Researcher: A proline in a methionine-rich loop stands out at this site. It belongs to our target, an FeS cluster biogenesis domain-containing protein from the Parcubacteria group.

The target sequence is: MTFFVADDAFDYIVEARNNAGKQHCDYMRVYIREDVKSCCGPAYGFEFAEYSEPQDYYLPFEKRGVGILRVLIDPKWKDILNNVEIVLVDMPMVPMGKGLKIKNPNVRSKCACGN

The starting nanobody is: DVQLVESGGGLVQAGGSLRVSCAASGRTSSIYLVGWFRQAPGKEREFVAAIYLAAGTTYYADSVKGRFTISRDSAKNTVYLQMNSLKPEDTAVYYCAAWRSLPVLDDNGLDSNSYWGQGTQVTVSS

In silico complex, binder last:
Amino acid sequence: MTFFVADDAFDYIVEARNNAGKQHCDYMRVYIREDVKSCCGPAYGFEFAEYSEPQDYYLPFEKRGVGILRVLIDPKWKDILNNVEIVLVDMPMVPMGKGLKIKNPNVRSKCACGN
Amino acid sequence: DVQLVESGGGLVQAGGSLRVSCAASGRTSSIYLVGWFRQAPGKEREFVAAIYLAAGTTYYADSVKGRFTISRDSAKNTVYLQMNSLKPEDTAVYYCAAWRSLPVLDDNGLDSNSYWGQGTQVTVSS
């Protein structure tokens, strides 16, 4: 399983962890939002976690002078989250105007529901 | 899963003060960031202030810095915006927003991790 985090997205995530009071959480769980129904591809979630599960896919990231980020993925999301990249983007409707986007090669470019 | 209700809006004279509130219900334990936005007639919605609930770190738009204060009461699941030295230019609908997860765009360009209230009207008369 492969997974990519852009350099500026890494910095953003580590800062967000600190601001969330989650400095003790080395893990970040990346998942598909099952509570959100979407016609045109998945809705994503990120959760800082102190612990992993034995069956988790484990993808370590580190940047000297910034920190460590250990990505966890539940095996049920293996196929949909394979080869994704997390990038930093402008989001005007978020405080400080920045957020994340997942570039996902496993998602079709056109929506099946006619979008 | 998270519901936000703003209150405390009203009519106030220029130079006066007003406090608006954002009450959260539902799955509130996962909320880590709360922000206030405002929208005046004919203008785009703009950022006002934000607070990280755990760290208590706050951010303000330049136009309100020194006049507005964002704060939280964790026991009541409520975030406040104290607005002092109000100006007619502050007239807008004020919206509360909350994030349960890091802000992330889905493949449609939508932020599915944000929750918004209905807004409360603040009107500042000269």

Modeller: All structures and outcomes here are computed, with no experimental check. Numbering runs sequentially along each chain. Each candidate is compared with the reference, the best design so far.

Researcher: Binder Y52, in CDR2, rests against target N19. Does Y52N strengthen or weaken the complex?

Modeller: It is predicted to weaken it greatly, so we keep the start. Asparagine hydrogen-bonds to the target's N19 backbone, but that probably cannot replace a broad aromatic surface.

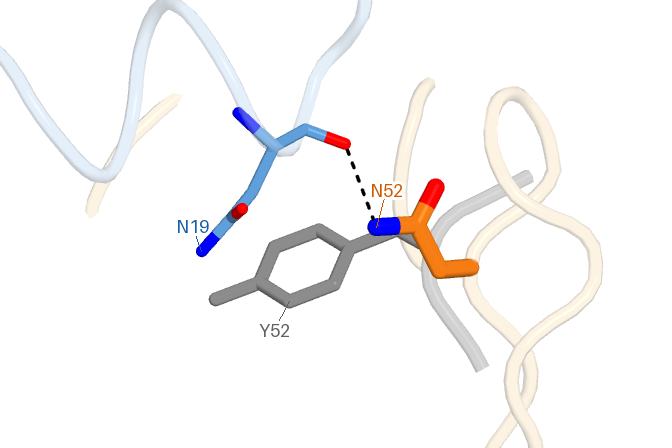
Y52N beside target N19, with the old side chain gray, the new one orange and target residues blue. These views use one predicted model apiece and draw its polar contacts as dashes; the text goes by what most predictions agree on, which may be fewer bonds.

Researcher: In CDR3, S101 hydrogen-bonds to the backbone of target F46. Which direction does binding move with S101K?

Modeller: Predicted binding stays flat, and the mutation is dropped. Lysine touches target Y31 and forms a salt bridge with E47, but loses the backbone bond and sits near positive R33. These effects may cancel.

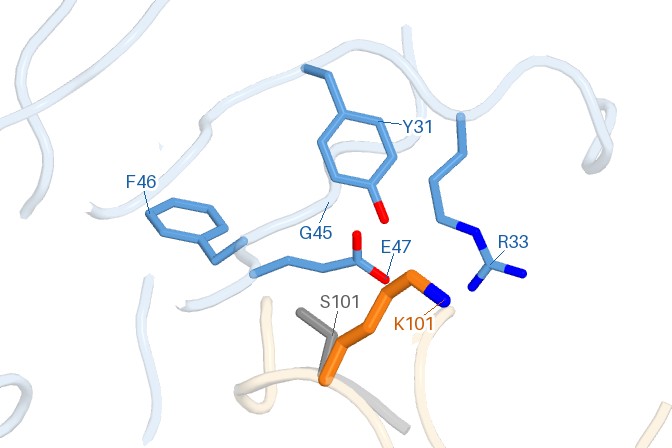
S101K among target Y31, R33, F46 and E47.

Researcher: CDR3's P103 contacts target M91 and V94, and its backbone pairs with L100. Would P103Y make the complex more or less stable?

Modeller: Much less stable in the prediction, so proline stays. Tyrosine keeps those contacts, but binder L33 and F37 lose target P95. Proline's compact, rigid ring may help seat that target loop.

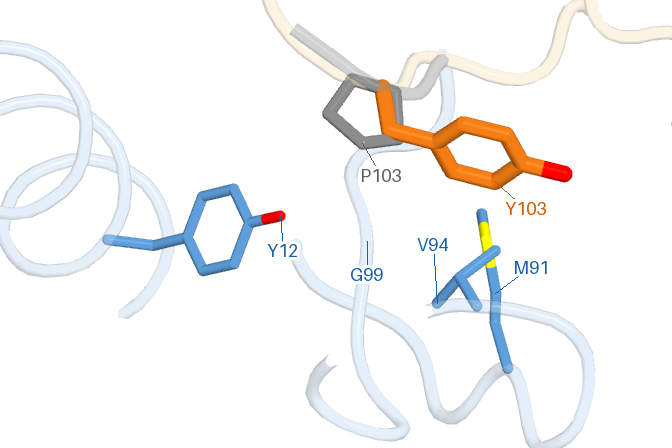
P103Y near target Y12, M91 and V94.

Researcher: Next come two CDR3 mutations. L102 nestles among target I13, F46, F48 and L100, while N113 hydrogen-bonds to R33 and the Y44 backbone. Is L102Q with N113W beneficial?

Modeller: No, the pair is predicted to be detrimental and is discarded. The pose shifts, glutamine retains only target F46, and tryptophan bonds to the M93 backbone instead. Both a hydrophobic anchor and a polar one are disrupted, so neither mutation can be singled out.

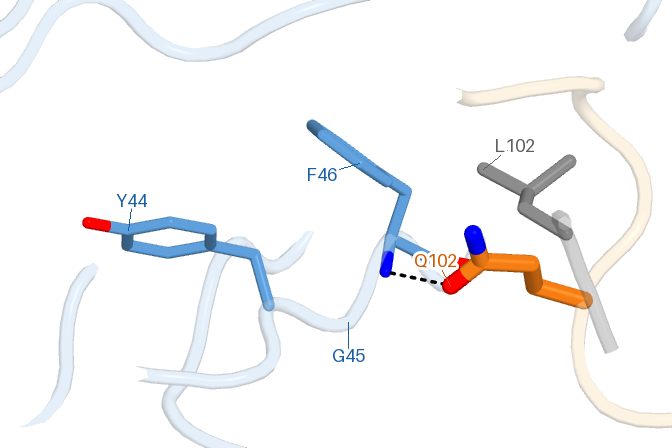
L102Q near target Y44, G45 and F46, with the old binder laid onto the new pose.

Researcher: CDR2's Y59 touches target M96, and CDR3's D107 touches target V107. Is Y59Q with D107T likely to gain or lose affinity?

Modeller: Neither; predicted affinity holds, and the reference stands. Glutamine still reaches target M96. Threonine bonds to the target's C40 backbone as binder N108 lets go of it, possibly an even trade.

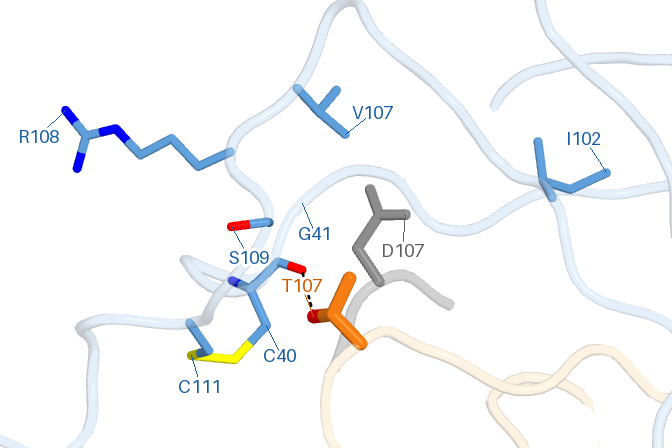
D107T beside target C40, G41 and V107.

Researcher: D111, in CDR3, lies against target M91. Does D111E strengthen or weaken the complex?

Modeller: Neither, by the prediction, so it isn't kept. Glutamate preserves the charge and the contact, suggesting that the extra length matters little.

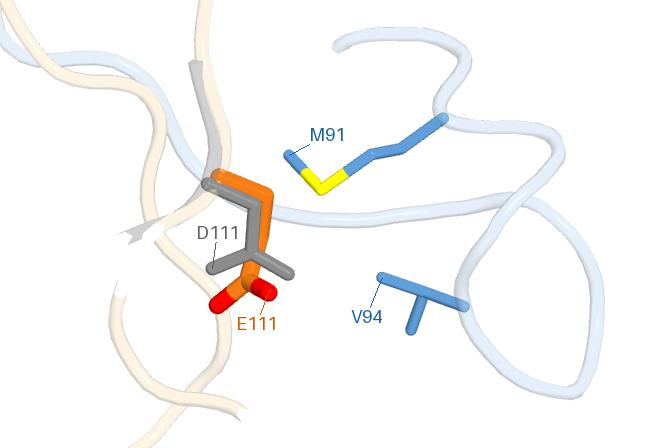
D111E near target M91 and V94.

Researcher: Again D107 touches target V107, and D111 target M91. Which way does binding move with D107R plus D111S?

Modeller: Downward in the model, so both are dropped. Arginine bonds to the target backbone at C40, R108 and S109, while serine makes no lasting contact. Binder R100 also loses its salt bridge to target D35. Removing two acids and adding a base near the target's R108 and K110 may be unfavorable, despite the new bonds.

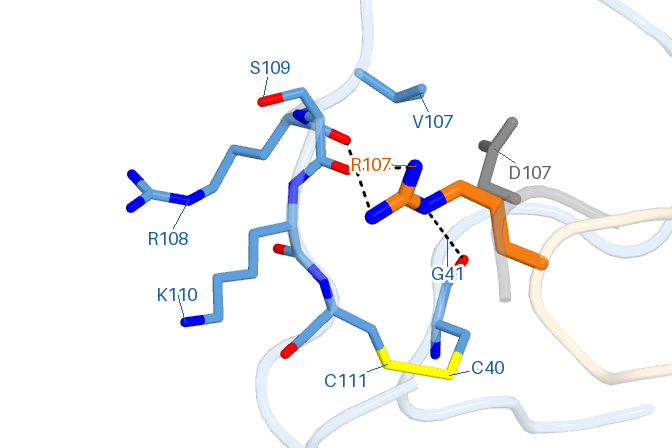
D107R beside target C40, R108, S109 and K110.

Researcher: Back to L102, among target I13, F46, F48 and L100. Is the complex more or less stable with L102Y?

Modeller: Far less stable, as computed, and leucine stays. Tyrosine keeps target F48 but reaches toward Y12 and A16, giving up the other three. The pocket seems to suit a branched aliphatic group better than a long, polar-tipped ring.

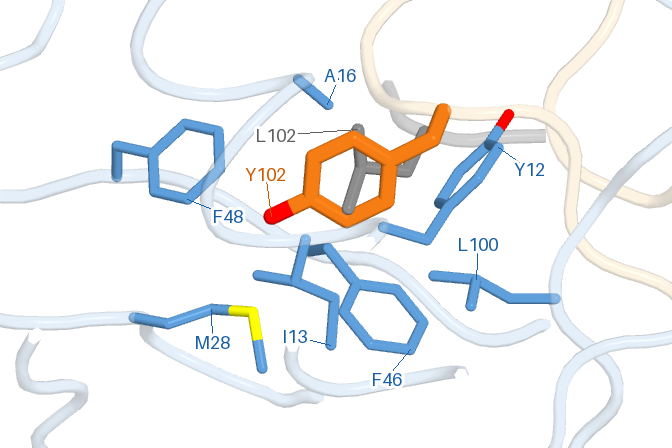
L102Y among target Y12, I13, A16, F46, F48 and L100.

Researcher: Y52 still rests on target N19. Can Y52W be regarded as beneficial?

Modeller: Yes, a benefit is predicted, and this candidate becomes the reference. Tryptophan spans A16, N19 and A20 on the target's helix, while binder A55 and T57 gain hydrogen bonds to N19. The wider ring plausibly helps by covering the surface that those small alanines leave open.

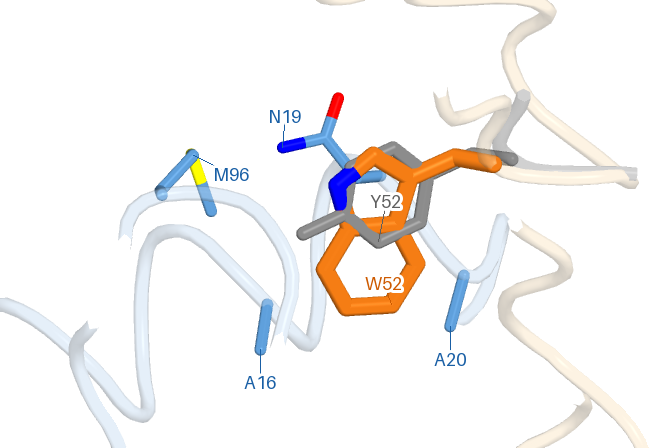
Y52W against target A16, N19 and A20.

Researcher: W52 now covers those three residues, and nearby binder A55 touches target N19 and bonds to its backbone. Would W52Y with A55G gain or lose affinity?

Modeller: It is expected to lose affinity, so neither is kept. Tyrosine misses target A16, and glycine's backbone bonds to A20 instead. This fits a preference for the wider ring, though glycine's flexibility may contribute.

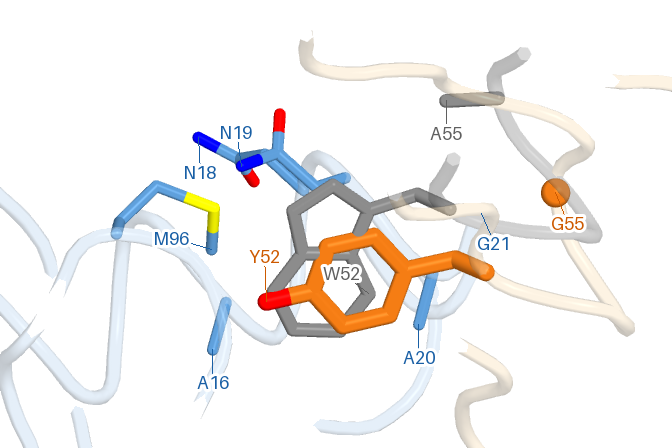
W52Y and A55G beside target A16, N19 and A20.

Researcher: W52 lies on the target helix, and CDR3's W99 on target V94 and P95. Does W52M with W99M strengthen or weaken the complex?

Modeller: The prediction is far weaker, and both tryptophans stay. No reliable binding arrangement emerges, so new contacts can't be described. Flexible methionines may be poor substitutes for flat rings, but the two effects can't be separated.

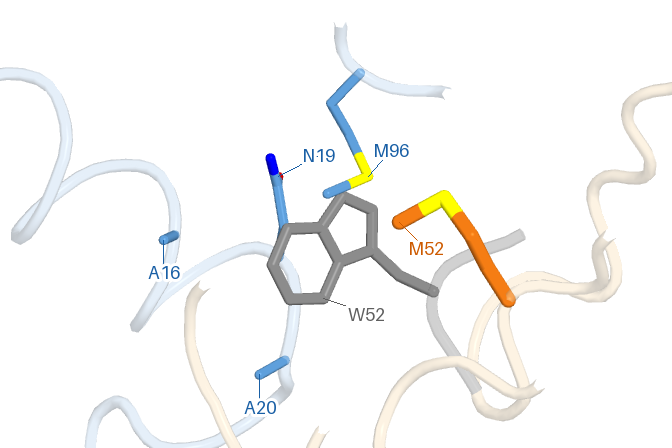
W52M with target A16, N19, A20 and M96.

Researcher: CDR1's Y32 touches target A20 and F48. Where does binding go with Y32H?

Modeller: Nowhere in the model, so the reference is unchanged. Histidine keeps target A20 and loses F48, a contact that appears dispensable.

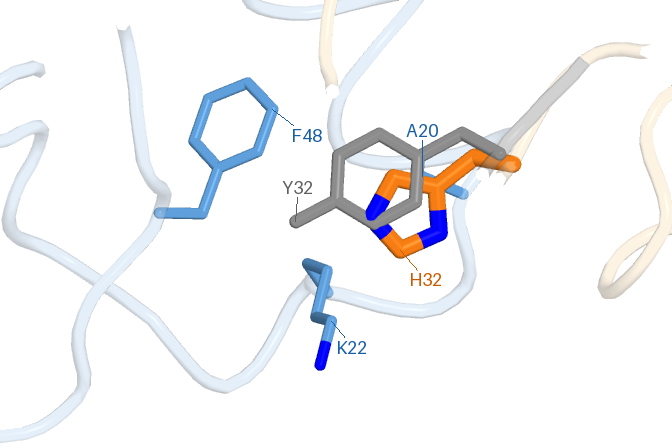
Y32H near target A20, K22 and F48.

Researcher: P103 sits on target M91 and V94, its backbone paired with L100. More or less stable with P103T?

Modeller: Less stable, by the prediction, so it is dropped. The direct contacts survive, yet binder F37 again loses target P95. Since a small replacement also costs something, proline's backbone constraint is a likelier explanation than size alone.

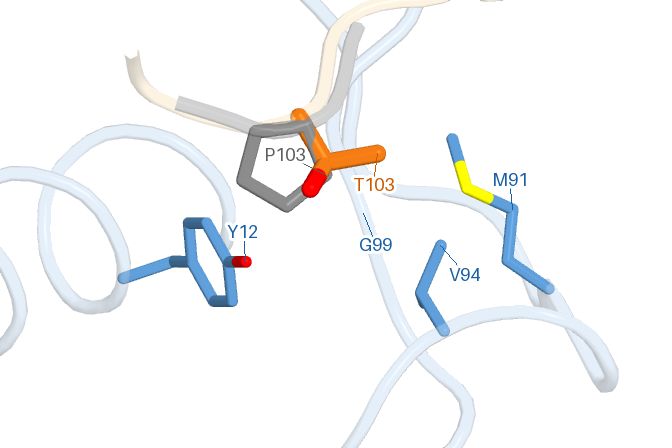
P103T near target Y12, M91 and V94.

Researcher: CDR3's L105 contacts target M91 and K101, with a backbone bond to L100. Is L105Q beneficial?

Modeller: It is predicted to be inconsequential and isn't adopted. Glutamine keeps all three interactions, so a strongly hydrophobic side chain seems unnecessary here.

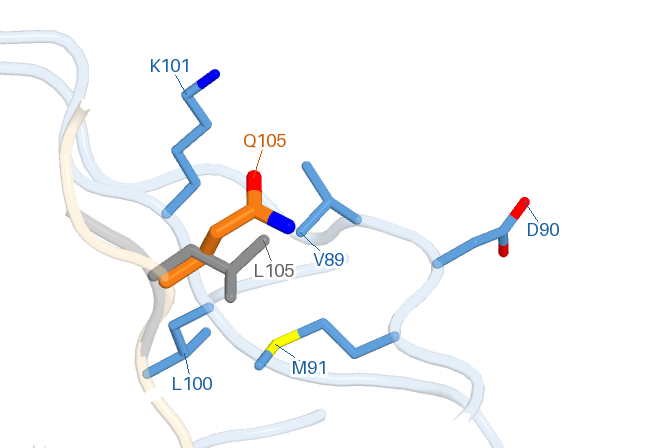
L105Q beside target M91, L100 and K101.

Researcher: L105 has those same partners, and the backbone of CDR3's S112 bonds to target R33. Would L105A with S112L gain or lose affinity?

Modeller: Predicted affinity holds, and the reference stays. Alanine loses target K101, leucine adds A43, and both backbone bonds persist. Position 105 may work mainly through its backbone, although a gain at 112 could mask a loss.

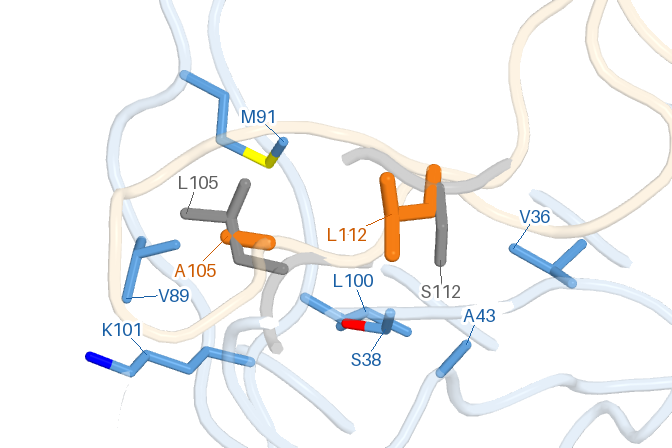
L105A and S112L with target A43, M91, L100 and K101.

Researcher: CDR1's L33 leans on target P95. Does L33I strengthen or weaken the complex?

Modeller: Neither, as modelled, so leucine remains. Isoleucine meets the same proline, presumably with a similar hydrophobic surface.

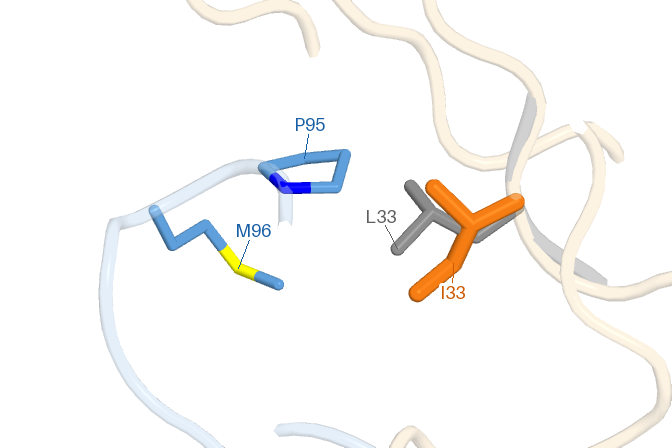
L33I beside target P95 and M96.

Researcher: CDR3's D106 only grazes target S38, P42, Y44 and K101, and S112 has its backbone bond to R33. Which direction does binding move with D106N plus S112Y?

Modeller: Upward in the prediction, making this candidate the reference. Asparagine touches target Y44 and bonds to the C40 and P42 backbone; its amide can donate hydrogen bonds where aspartate cannot. Tyrosine keeps the bond to target R33 and spreads over V36, S38, P42 and A43. Together they probably secure the target's cysteine-bearing loop, but the credit can't be divided.

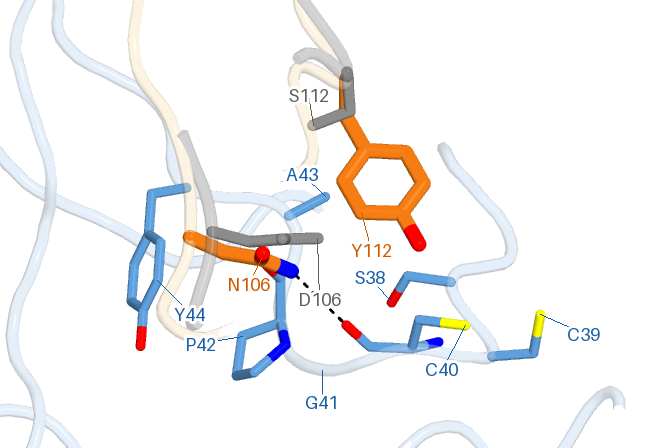
S112Y and D106N along target S38, C40, P42, A43 and Y44.

Researcher: S101 bonds to the backbone of target F46. Would S101E leave the complex more or less stable?

Modeller: More stable, as computed, and it is carried forward. Glutamate keeps that bond, adds one to target Y31, and lies against Y31, F46 and E47. Lysine formed a salt bridge with E47 in the earlier background without a predicted gain, so these hydrogen bonds may matter more than matching that charge.

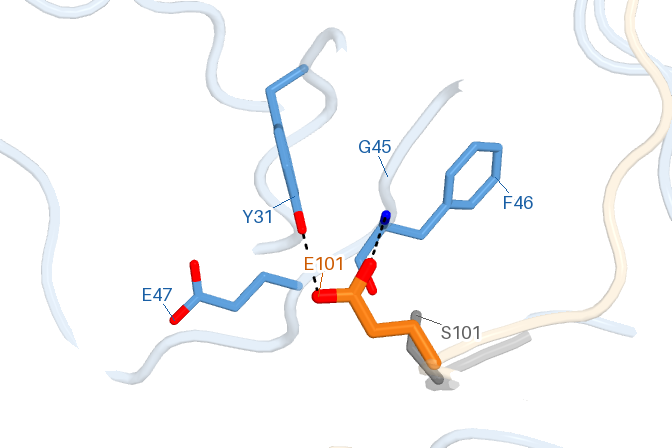
S101E among target Y31, F46 and E47.

Researcher: Which design comes out best overall?

Modeller: The one carrying Y52W, S101E, D106N and S112Y. It is predicted to be far better than the start, with a confidently modelled interface.

Its sequence is: DVQLVESGGGLVQAGGSLRVSCAASGRTSSIYLVGWFRQAPGKEREFVAAIWLAAGTTYYADSVKGRFTISRDSAKNTVYLQMNSLKPEDTAVYYCAAWRELPVLNDNGLDYNSYWGQGTQVTVSS

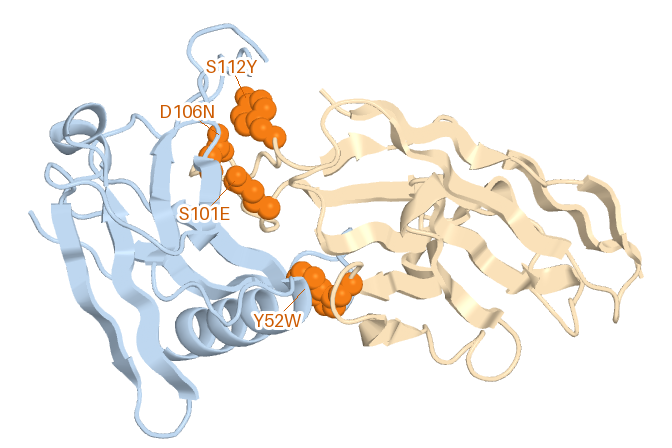
The final complex, with the target pale blue, the binder pale orange and side chains that differ from the start as orange spheres.

Researcher: What does this target want from a binder?

Modeller: The predictions favor a broad aromatic residue at binder position 52, with tryptophan the best tried against the target's helix. In CDR3 they favor leucine at 102 for the hydrophobic pocket, proline at 103, and backbone pairing from 103 and 105 to target L100. Glutamate suits 101, bonding to target Y31, while asparagine at 106 and tyrosine at 112 are favored as a pair along the cysteine-bearing loop.

The modelled interface also cradles target P95 with binder L33, F37, F47 and W99, and binder N113 bonds to target R33 and Y44. Binder positions 32, 33, 59, 105 and 111 tolerate some substitutions without a predicted gain.

The predictions argue against shrinking 52, putting tyrosine at 102 or replacing proline 103. They also disfavor the pairs L102Q with N113W, D107R with D111S, and W52M with W99M. Extra hydrogen bonds or salt bridges do not by themselves bring a predicted improvement.